Antibody mutations at the interface with CcmA

The target is the cell shape determination protein CcmA from a Marinimicrobia bacterium: MIKNKSNSKISSIIGPDVEVDGDMKVSGSILVYGTINGSVSATGSVRTAKDSLIKGDINSKDASICGNVEGHMKIENKTILESNAVLKGDLSSSIVVINEGASFQGLCNTNIKKDNKEKSEDFESKMSGSFIEQAD

The starting antibody Fv is: VH: QVQLVQSGAEVKKPGSSVKVSCKASGGYFGAYEIHWVRQAPGQGLEWMGEISLFMYDIDYNQRFKGRVTITADESTSTAYMELSSLRSEDTAVYYCARAILFITEEPMTIWGQGTLVTVSS VL: DIVMTQTPLSLSVTPGQPASISCRSSQSLVDSDGDTLLHWYLQKPGQSPQLLIYEASNRASGVPDRFSGSGSGTDFTLKISRVEAEDVGVYYCMQSLQIPYTFGQGTKLEIK

Here is the predicted structure of the unmutated complex.
Amino acid sequence: MIKNKSNSKISSIIGPDVEVDGDMKVSGSILVYGTINGSVSATGSVRTAKDSLIKGDINSKDASICGNVEGHMKIENKTILESNAVLKGDLSSSIVVINEGASFQGLCNTNIKKDNKEKSEDFESKMSGSFIEQAD
Amino acid sequence: QVQLVQSGAEVKKPGSSVKVSCKASGGYFGAYEIHWVRQAPGQGLEWMGEISLFMYDIDYNQRFKGRVTITADESTSTAYMELSSLRSEDTAVYYCARAILFITEEPMTIWGQGTLVTVSS
Amino acid sequence: DIVMTQTPLSLSVTPGQPASISCRSSQSLVDSDGDTLLHWYLQKPGQSPQLLIYEASNRASGVPDRFSGSGSGTDFTLKISRVEAEDVGVYYCMQSLQIPYTFGQGTKLEIK
């Protein structure tokens, strides 16, 4: 199995004594120990450490939250809320894992990823025979 | 300076399990890949698997057919490798090694001291 | 699995003389970004392995410049321009292109 290295690379680490006022746009992945007052958009993944704080929205491919997020998370694939995580806001993610001890207050919308054989998306067509369409 | 300190030597009976610890000191544990590599006496190196701490992604060498389990504890900065259903040919020194997830893709740069596991009746 | 084949398996060198170790992979080690994922390690007697060369030709931090790596695709060479007593040990090539990562069988370097 060949790994995709460009999407797994960490391009930024925000130390525990750092406070960023403003939005961050990251090519790659970011590890946050400090505080970000603004939104974070990463082409890869966002990981936050225990006692970190993000006041704003998170947009990324994957996310692993061990700290505090006050805002909405729009995650393409997988979100993990670790045992110390606190999320106040809505979460959109295809896969959601909430570990024992995590605190989540908001709406959770999980999508089931569809294979691209289907020609219409208004309704039901399936790969291996079916897609599962999310009800509203 | 980053260091990896492993648990001490163990003597085990066939059919039992062993769990080796690897404590990282220094650095940002969440940015690490922790690899496990073993070496039977007088033999070469064999990669067993790895855990990427950033998203908790785990890869195994299928040669071990599910006998190996890799885990980590973020609060103690410690990775673990458990090998079950031990056989005499599992007698080896077990190393943990760290790669860091930066733009430059350096492989395993920091190695633990190794843990001798002896499987005998 | 990618098979890594080293030659020679044993090498006896007079101090001050050059040494050369070959590693051949069963398939190309070039990834989609054009990087060559071939690395060299040295295991000195009684020690853990240490990284010498990464991505075919880059020396790791603290590695003397008498060590150099070259090659691409499937054929790789580690050279020591002038062997010293501290260079004794077993040299391994390793690929990190595919799971499982695989090592060559090792080349033991001795001083004679």

Residues are numbered sequentially along each chain, and antibody residues are marked heavy or light. Every structure here, and every gain, loss or lack of effect, is a computational estimate rather than a measurement.

The site combines a face of the target's strands with its amino-terminal segment. In CDR-H2, heavy Phe54 lies among target residues including Ile10, Ile30, Leu31 and Arg47, while heavy Met55 covers a neighboring patch. Heavy Tyr28 and heavy Phe102 both meet target Ile13, and heavy Glu74 forms a salt bridge with target Arg47. At the amino terminus, heavy Glu50 and heavy Asp59 pair with target Lys3, and light CDR-L3 runs along target Met1 to Lys3. Each mutant is compared with the baseline, the best design up to that point.

1. Changing heavy tyrosine 28 to leucine and light leucine 97 to threonine is predicted to be harmful. In CDR-H1, the leucine still rests on target Ile13 and Tyr33, and in CDR-L3 both the old and new residues only graze target Ile2 and Lys3. Heavy Phe54 also loses its contact with target Val46. An aromatic ring may cover target Tyr33 better than leucine does, but the mutations are not tested separately. Neither is kept.

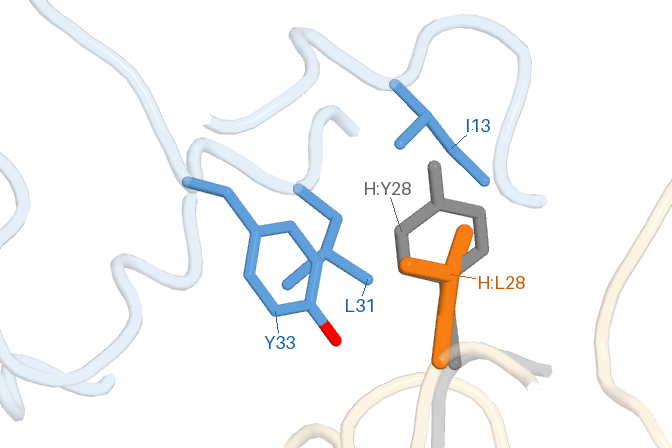
Heavy tyrosine 28 to leucine beside target Ile13, Leu31 and Tyr33, with the old side chain gray, the new one orange and target residues blue. Throughout, dashed lines are the polar contacts of just the one model drawn; the description keeps to bonds found in a majority of the models.

2. Light leucine 37 to histidine leaves the modelled interface about as good as before. This CDR-L1 leucine only brushes target Lys5, and histidine finds no lasting partner. Elsewhere, heavy Tyr56 settles against target Glu82 without a net benefit. The starting design remains the baseline.

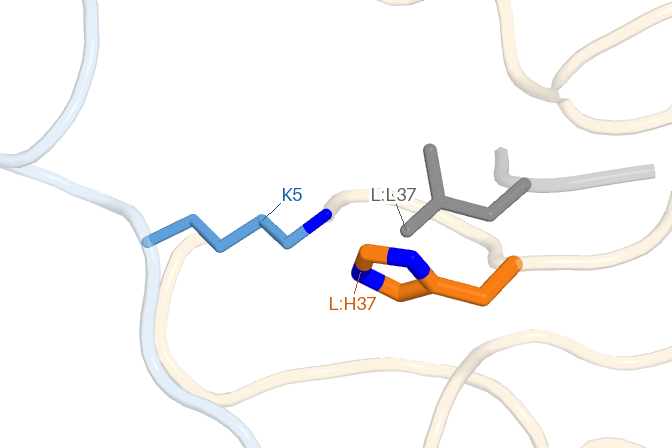
Light leucine 37 to histidine, shown with target Lys5.

3. With heavy phenylalanine 54 to histidine and heavy phenylalanine 102 to glycine, the modelled interface deteriorates sharply. In the baseline, heavy Phe54 nestles among target Ile10, Ser29 to Leu31 and Ser45 to Arg47, while heavy Phe102 in CDR-H3 covers target Ile13. The mutant cannot be placed reliably on the target, so its contacts are unknown. A more polar ring and a deleted ring plausibly both cost hydrophobic burial, though their shares cannot be separated. Both phenylalanines stay.

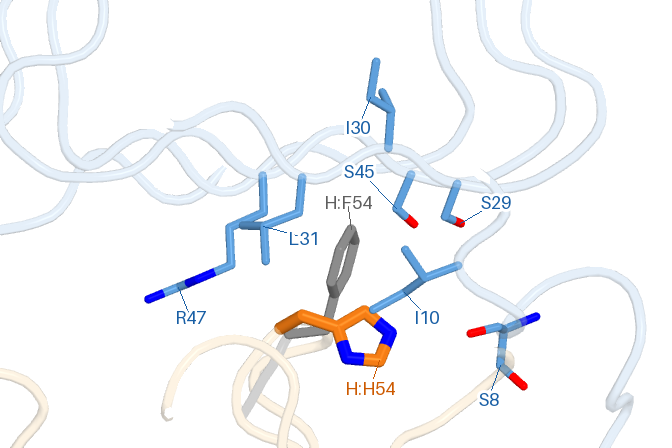
Heavy phenylalanine 54 to histidine, overlaid on the baseline pose among target Ile10, Ser29, Ile30, Leu31, Ser45 and Arg47.

4. Heavy methionine 55 to glutamine is predicted to be very harmful. Methionine lies against target Ser45, Asp62, Ala63 and Ser64, whereas the mutant yields no dependable arrangement of the complex. Glutamine has a similar length, which points to polarity as the problem: even on this fairly polar patch, an amide may shed water without finding suitable hydrogen bonds. Methionine is retained.

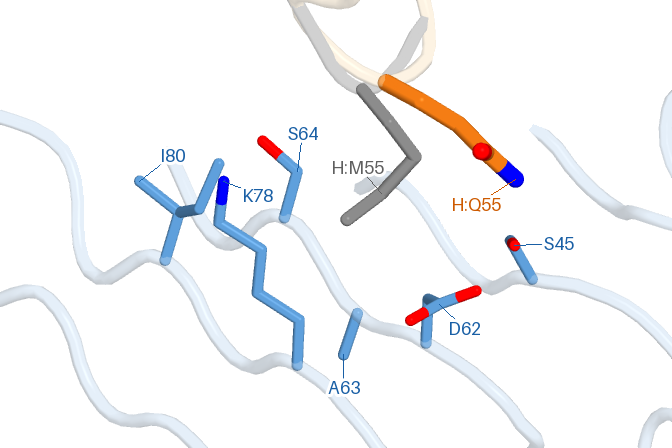
Heavy methionine 55 to glutamine, overlaid on the baseline pose near target Ser45, Asp62, Ala63, Ser64, Lys78 and Ile80.

5. Together, heavy glutamate 50 to aspartate and light leucine 37 to serine are predicted to be harmless but bring no gain. The shorter acid in CDR-H2 loses the salt bridge to target Lys3, and light position 37 trades a faint contact with target Lys5 for one with target Met1. The antibody shifts, light Ile99 loses its backbone hydrogen bond to target Met1, and heavy Asp59 gains a salt bridge to target Lys5. The new pairing may offset the losses. The baseline stands.

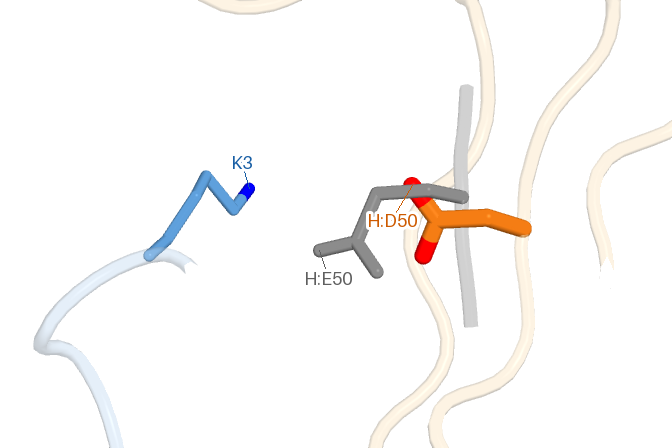
Heavy glutamate 50 to aspartate, shown with target Lys3.

6. The prediction for light leucine 37 to valine is neutral. The smaller side chain gives up the glancing contact with target Lys5, and the antibody moves on the target. As with histidine and serine, this suggests that the position contributes little in this baseline. Valine is not adopted.

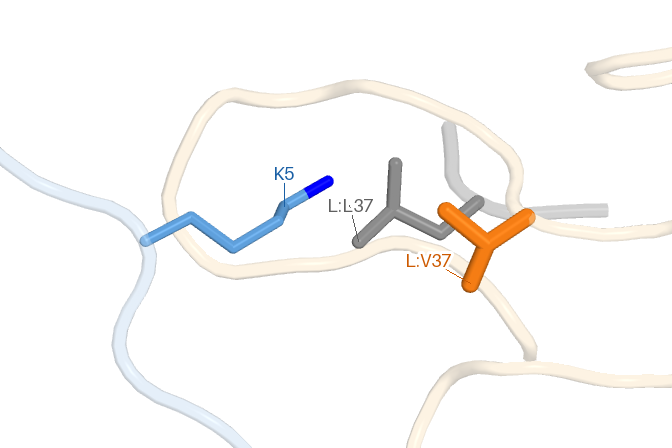
Light leucine 37 to valine, near target Lys5.

7. On mutating heavy glycine 30 to arginine, the modelled interface deteriorates severely. This CDR-H1 glycine sits just within reach of target Leu31, Tyr33 and Arg47, and with arginine no trustworthy placement emerges. A long, positively charged side chain probably suits neither the hydrophobic surface nor the like charge of target Arg47. The mutation is dropped.

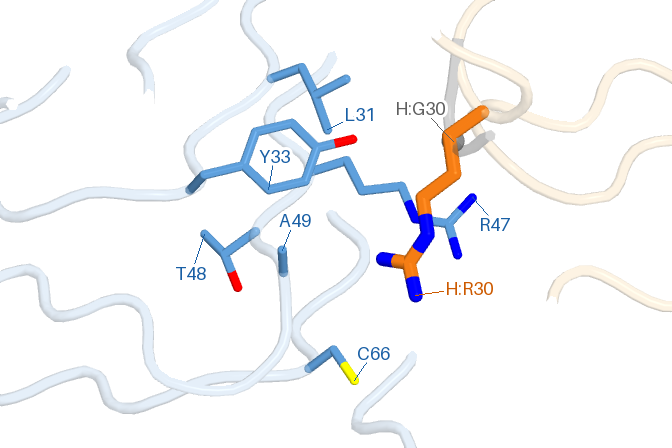
Heavy glycine 30 to arginine, with target Leu31, Tyr33, Arg47, Thr48, Ala49 and Cys66.

8. Heavy isoleucine 103 to valine, combined with light aspartate 31 to threonine, is predicted to be harmless. In CDR-H3, valine skims target Lys9 and Ile10 just as isoleucine does. In CDR-L1, threonine loses a marginal contact with target Lys5, while elsewhere heavy Tyr56 comes to rest on target Glu82. Both mutated positions appear peripheral, and with nothing gained the baseline is unchanged.

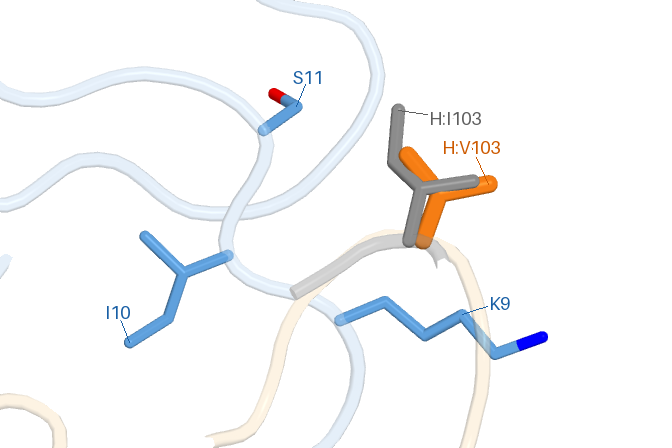
Heavy isoleucine 103 to valine, alongside target Lys9, Ile10 and Ser11.

9. Heavy threonine 109 to aspartate is predicted to be helpful. Neither residue at this CDR-H3 position makes a persistent contact with the target, so the contacts do not explain the gain. An effect on loop shape, or a distant attraction to the target's lysine-rich amino terminus, is possible but conjectural. This mutant becomes the baseline.

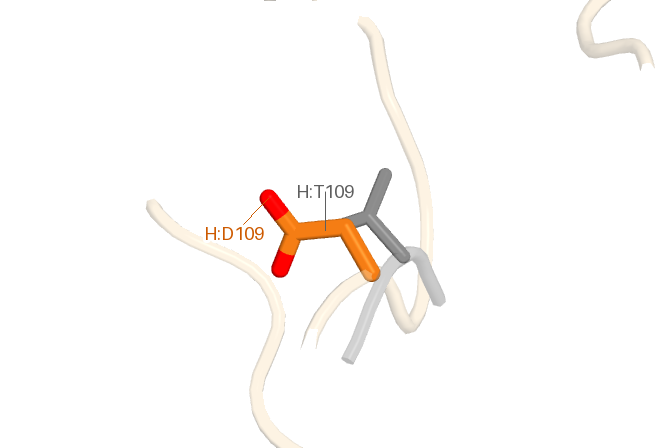
Heavy threonine 109 to aspartate, with no target residue near enough to draw.

10. Pairing heavy phenylalanine 102 to tryptophan with light tyrosine 101 to arginine makes the modelled interface deteriorate. In the current baseline, heavy Phe102 lies along target Ile10, Ser11, Ser12 and Ile13, but tryptophan keeps only the isoleucines. Light position 101, in CDR-L3, stays at the fringe of target Lys3, and light Ile99 gains a contact with target Met1. The larger ring may fit less closely, or the arginine may be repelled by target Lys3. Neither mutation is carried forward.

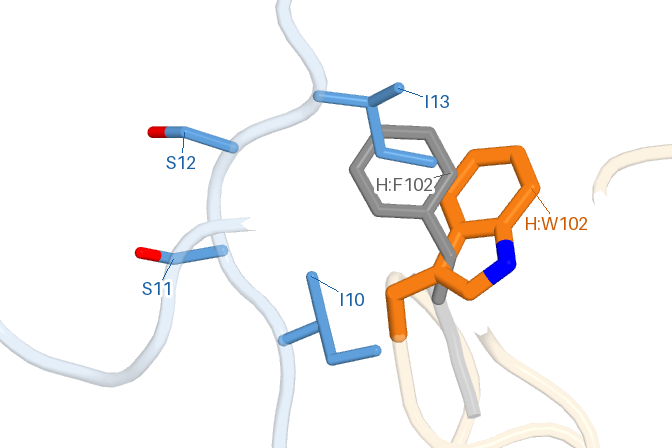
Heavy phenylalanine 102 to tryptophan, against target Ile10, Ser11, Ser12 and Ile13.

11. With heavy glycine 30 to leucine and light serine 96 to aspartate, the modelled interface improves greatly. Where glycine has only faint contacts, leucine sits against target Leu31, Tyr33, Arg47 and Ala49. It plausibly fills a gap with nonpolar bulk, without the charge that arginine brings in mutant 7. In CDR-L3, light position 96 goes from no stable contact to a slight one with target Lys5, whose charge complements aspartate. The leucine makes the more visible change, but neither mutation is tested alone, so the credit belongs to the pair. Both join the baseline.

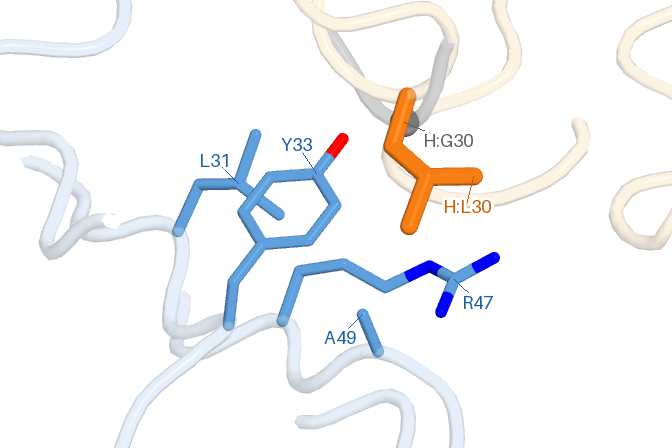
Heavy glycine 30 to leucine, among target Leu31, Tyr33, Arg47 and Ala49.

12. Light leucine 97 to tyrosine plus light isoleucine 99 to valine is predicted to make little difference. In this baseline, light Leu97 and light Ile99 form backbone-to-backbone hydrogen bonds with target Lys3 and Met1, respectively, and these survive. Tyrosine adds packing against target Ile2, while valine gives up packing against target Met1. Neither mutation is adopted.

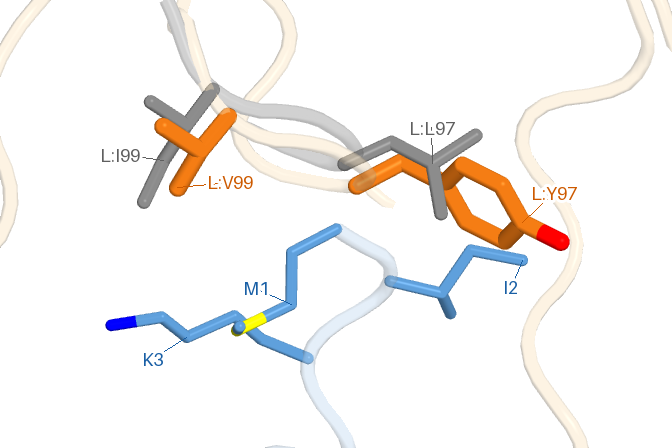
Light leucine 97 to tyrosine and light isoleucine 99 to valine, with target Met1, Ile2 and Lys3.

13. On its own, light leucine 97 to tyrosine is predicted to be harmless, with no advantage. The ring again leans on target Ile2, but here the backbone hydrogen bond to target Lys3 disappears. Elsewhere, heavy Leu30 gains a backbone hydrogen bond to target Tyr33. These exchanges may roughly balance, and the baseline keeps leucine.

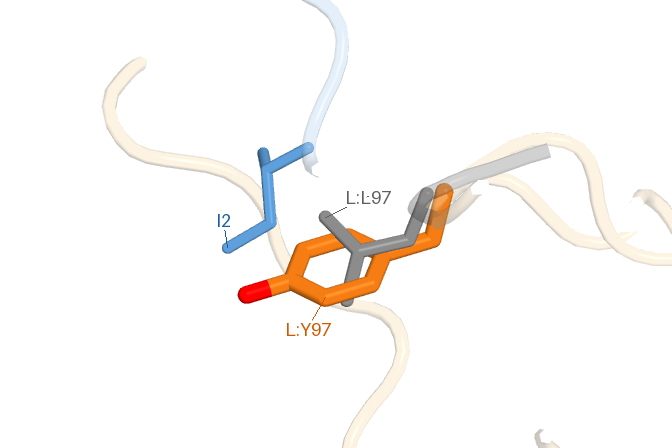
Light leucine 97 to tyrosine, next to target Ile2.

14. With light isoleucine 99 to valine alone, the modelled interface neither improves nor deteriorates appreciably. Valine loses both the packing and the backbone hydrogen bond with target Met1. That this costs so little suggests that the tip of the target chain, a region often mobile in proteins, is a poor anchor. Isoleucine stays.

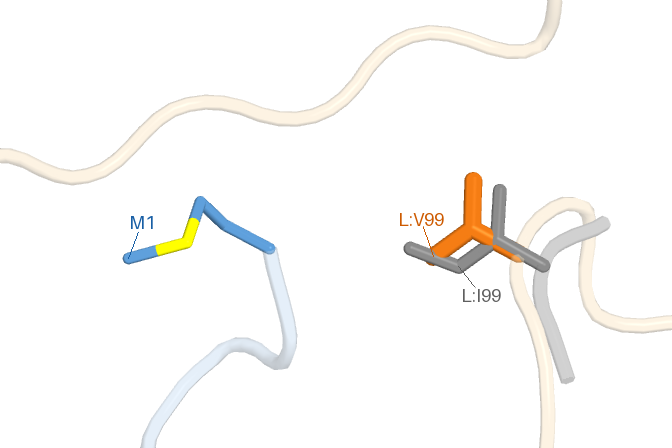
Light isoleucine 99 to valine, next to target Met1.

15. Combining light valine 30 to leucine with light leucine 97 to tyrosine is predicted to be neutral. Light position 30, in CDR-L1, has no regular target partner with either side chain. Tyrosine once more exchanges the backbone hydrogen bond to target Lys3 for contact with target Ile2. The baseline is retained.

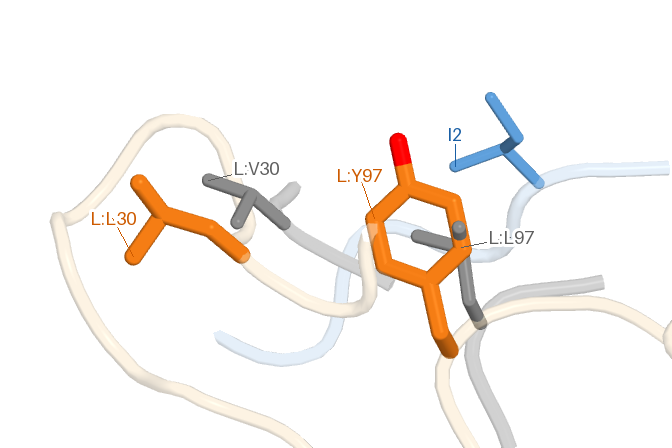
Light leucine 97 to tyrosine and light valine 30 to leucine, shown with target Ile2.

The best design overall is mutant 11, which carries heavy glycine 30 to leucine, heavy threonine 109 to aspartate and light serine 96 to aspartate. It is predicted to be far better than the start, and its interface is modelled with confidence.

Its sequence is: VH: QVQLVQSGAEVKKPGSSVKVSCKASGGYFLAYEIHWVRQAPGQGLEWMGEISLFMYDIDYNQRFKGRVTITADESTSTAYMELSSLRSEDTAVYYCARAILFITEEPMDIWGQGTLVTVSS VL: DIVMTQTPLSLSVTPGQPASISCRSSQSLVDSDGDTLLHWYLQKPGQSPQLLIYEASNRASGVPDRFSGSGSGTDFTLKISRVEAEDVGVYYCMQDLQIPYTFGQGTKLEIK

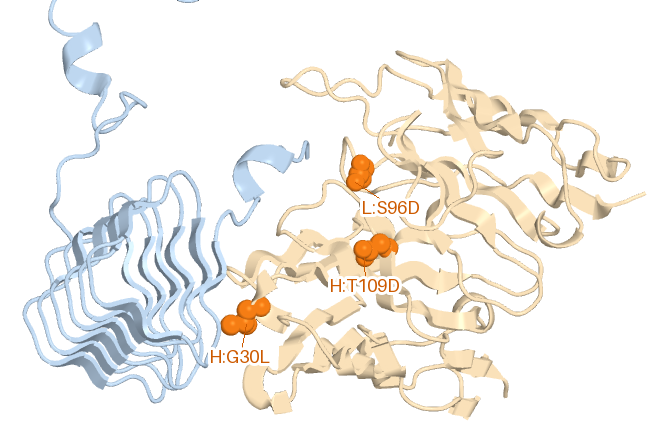
The whole final complex, with the target pale blue, the antibody pale orange and side chains that differ from the start as orange spheres.

The predictions favor a binder that covers the target's strands and the stretch from target Ile10 to Ile13 with hydrophobic heavy-chain residues. Methionine at heavy 55 has the most direct support. Tyrosine at heavy 28, leucine at heavy 30 and phenylalanines at heavy 54 and 102 also appear to carry the interface, though that evidence comes from paired mutations. Around them, the final model has backbone hydrogen bonds from heavy Leu101 to target Ile10 and from heavy Thr104 to target Lys9, and salt bridges from heavy Glu74 to target Arg47 and from heavy Glu50 to target Lys3. Aspartate is favored at heavy 109, for reasons the contacts leave open, and at light 96 in company with heavy Leu30.

The predictions argue against glutamine at heavy 55 and arginine at heavy 30, and they counsel caution in replacing the interface aromatics with smaller, larger or more polar residues. Contacts with the target's first few residues are more forgiving: most substitutions tried at light 31, 37, 97 and 99 are predicted to be harmless, but none is predicted to help.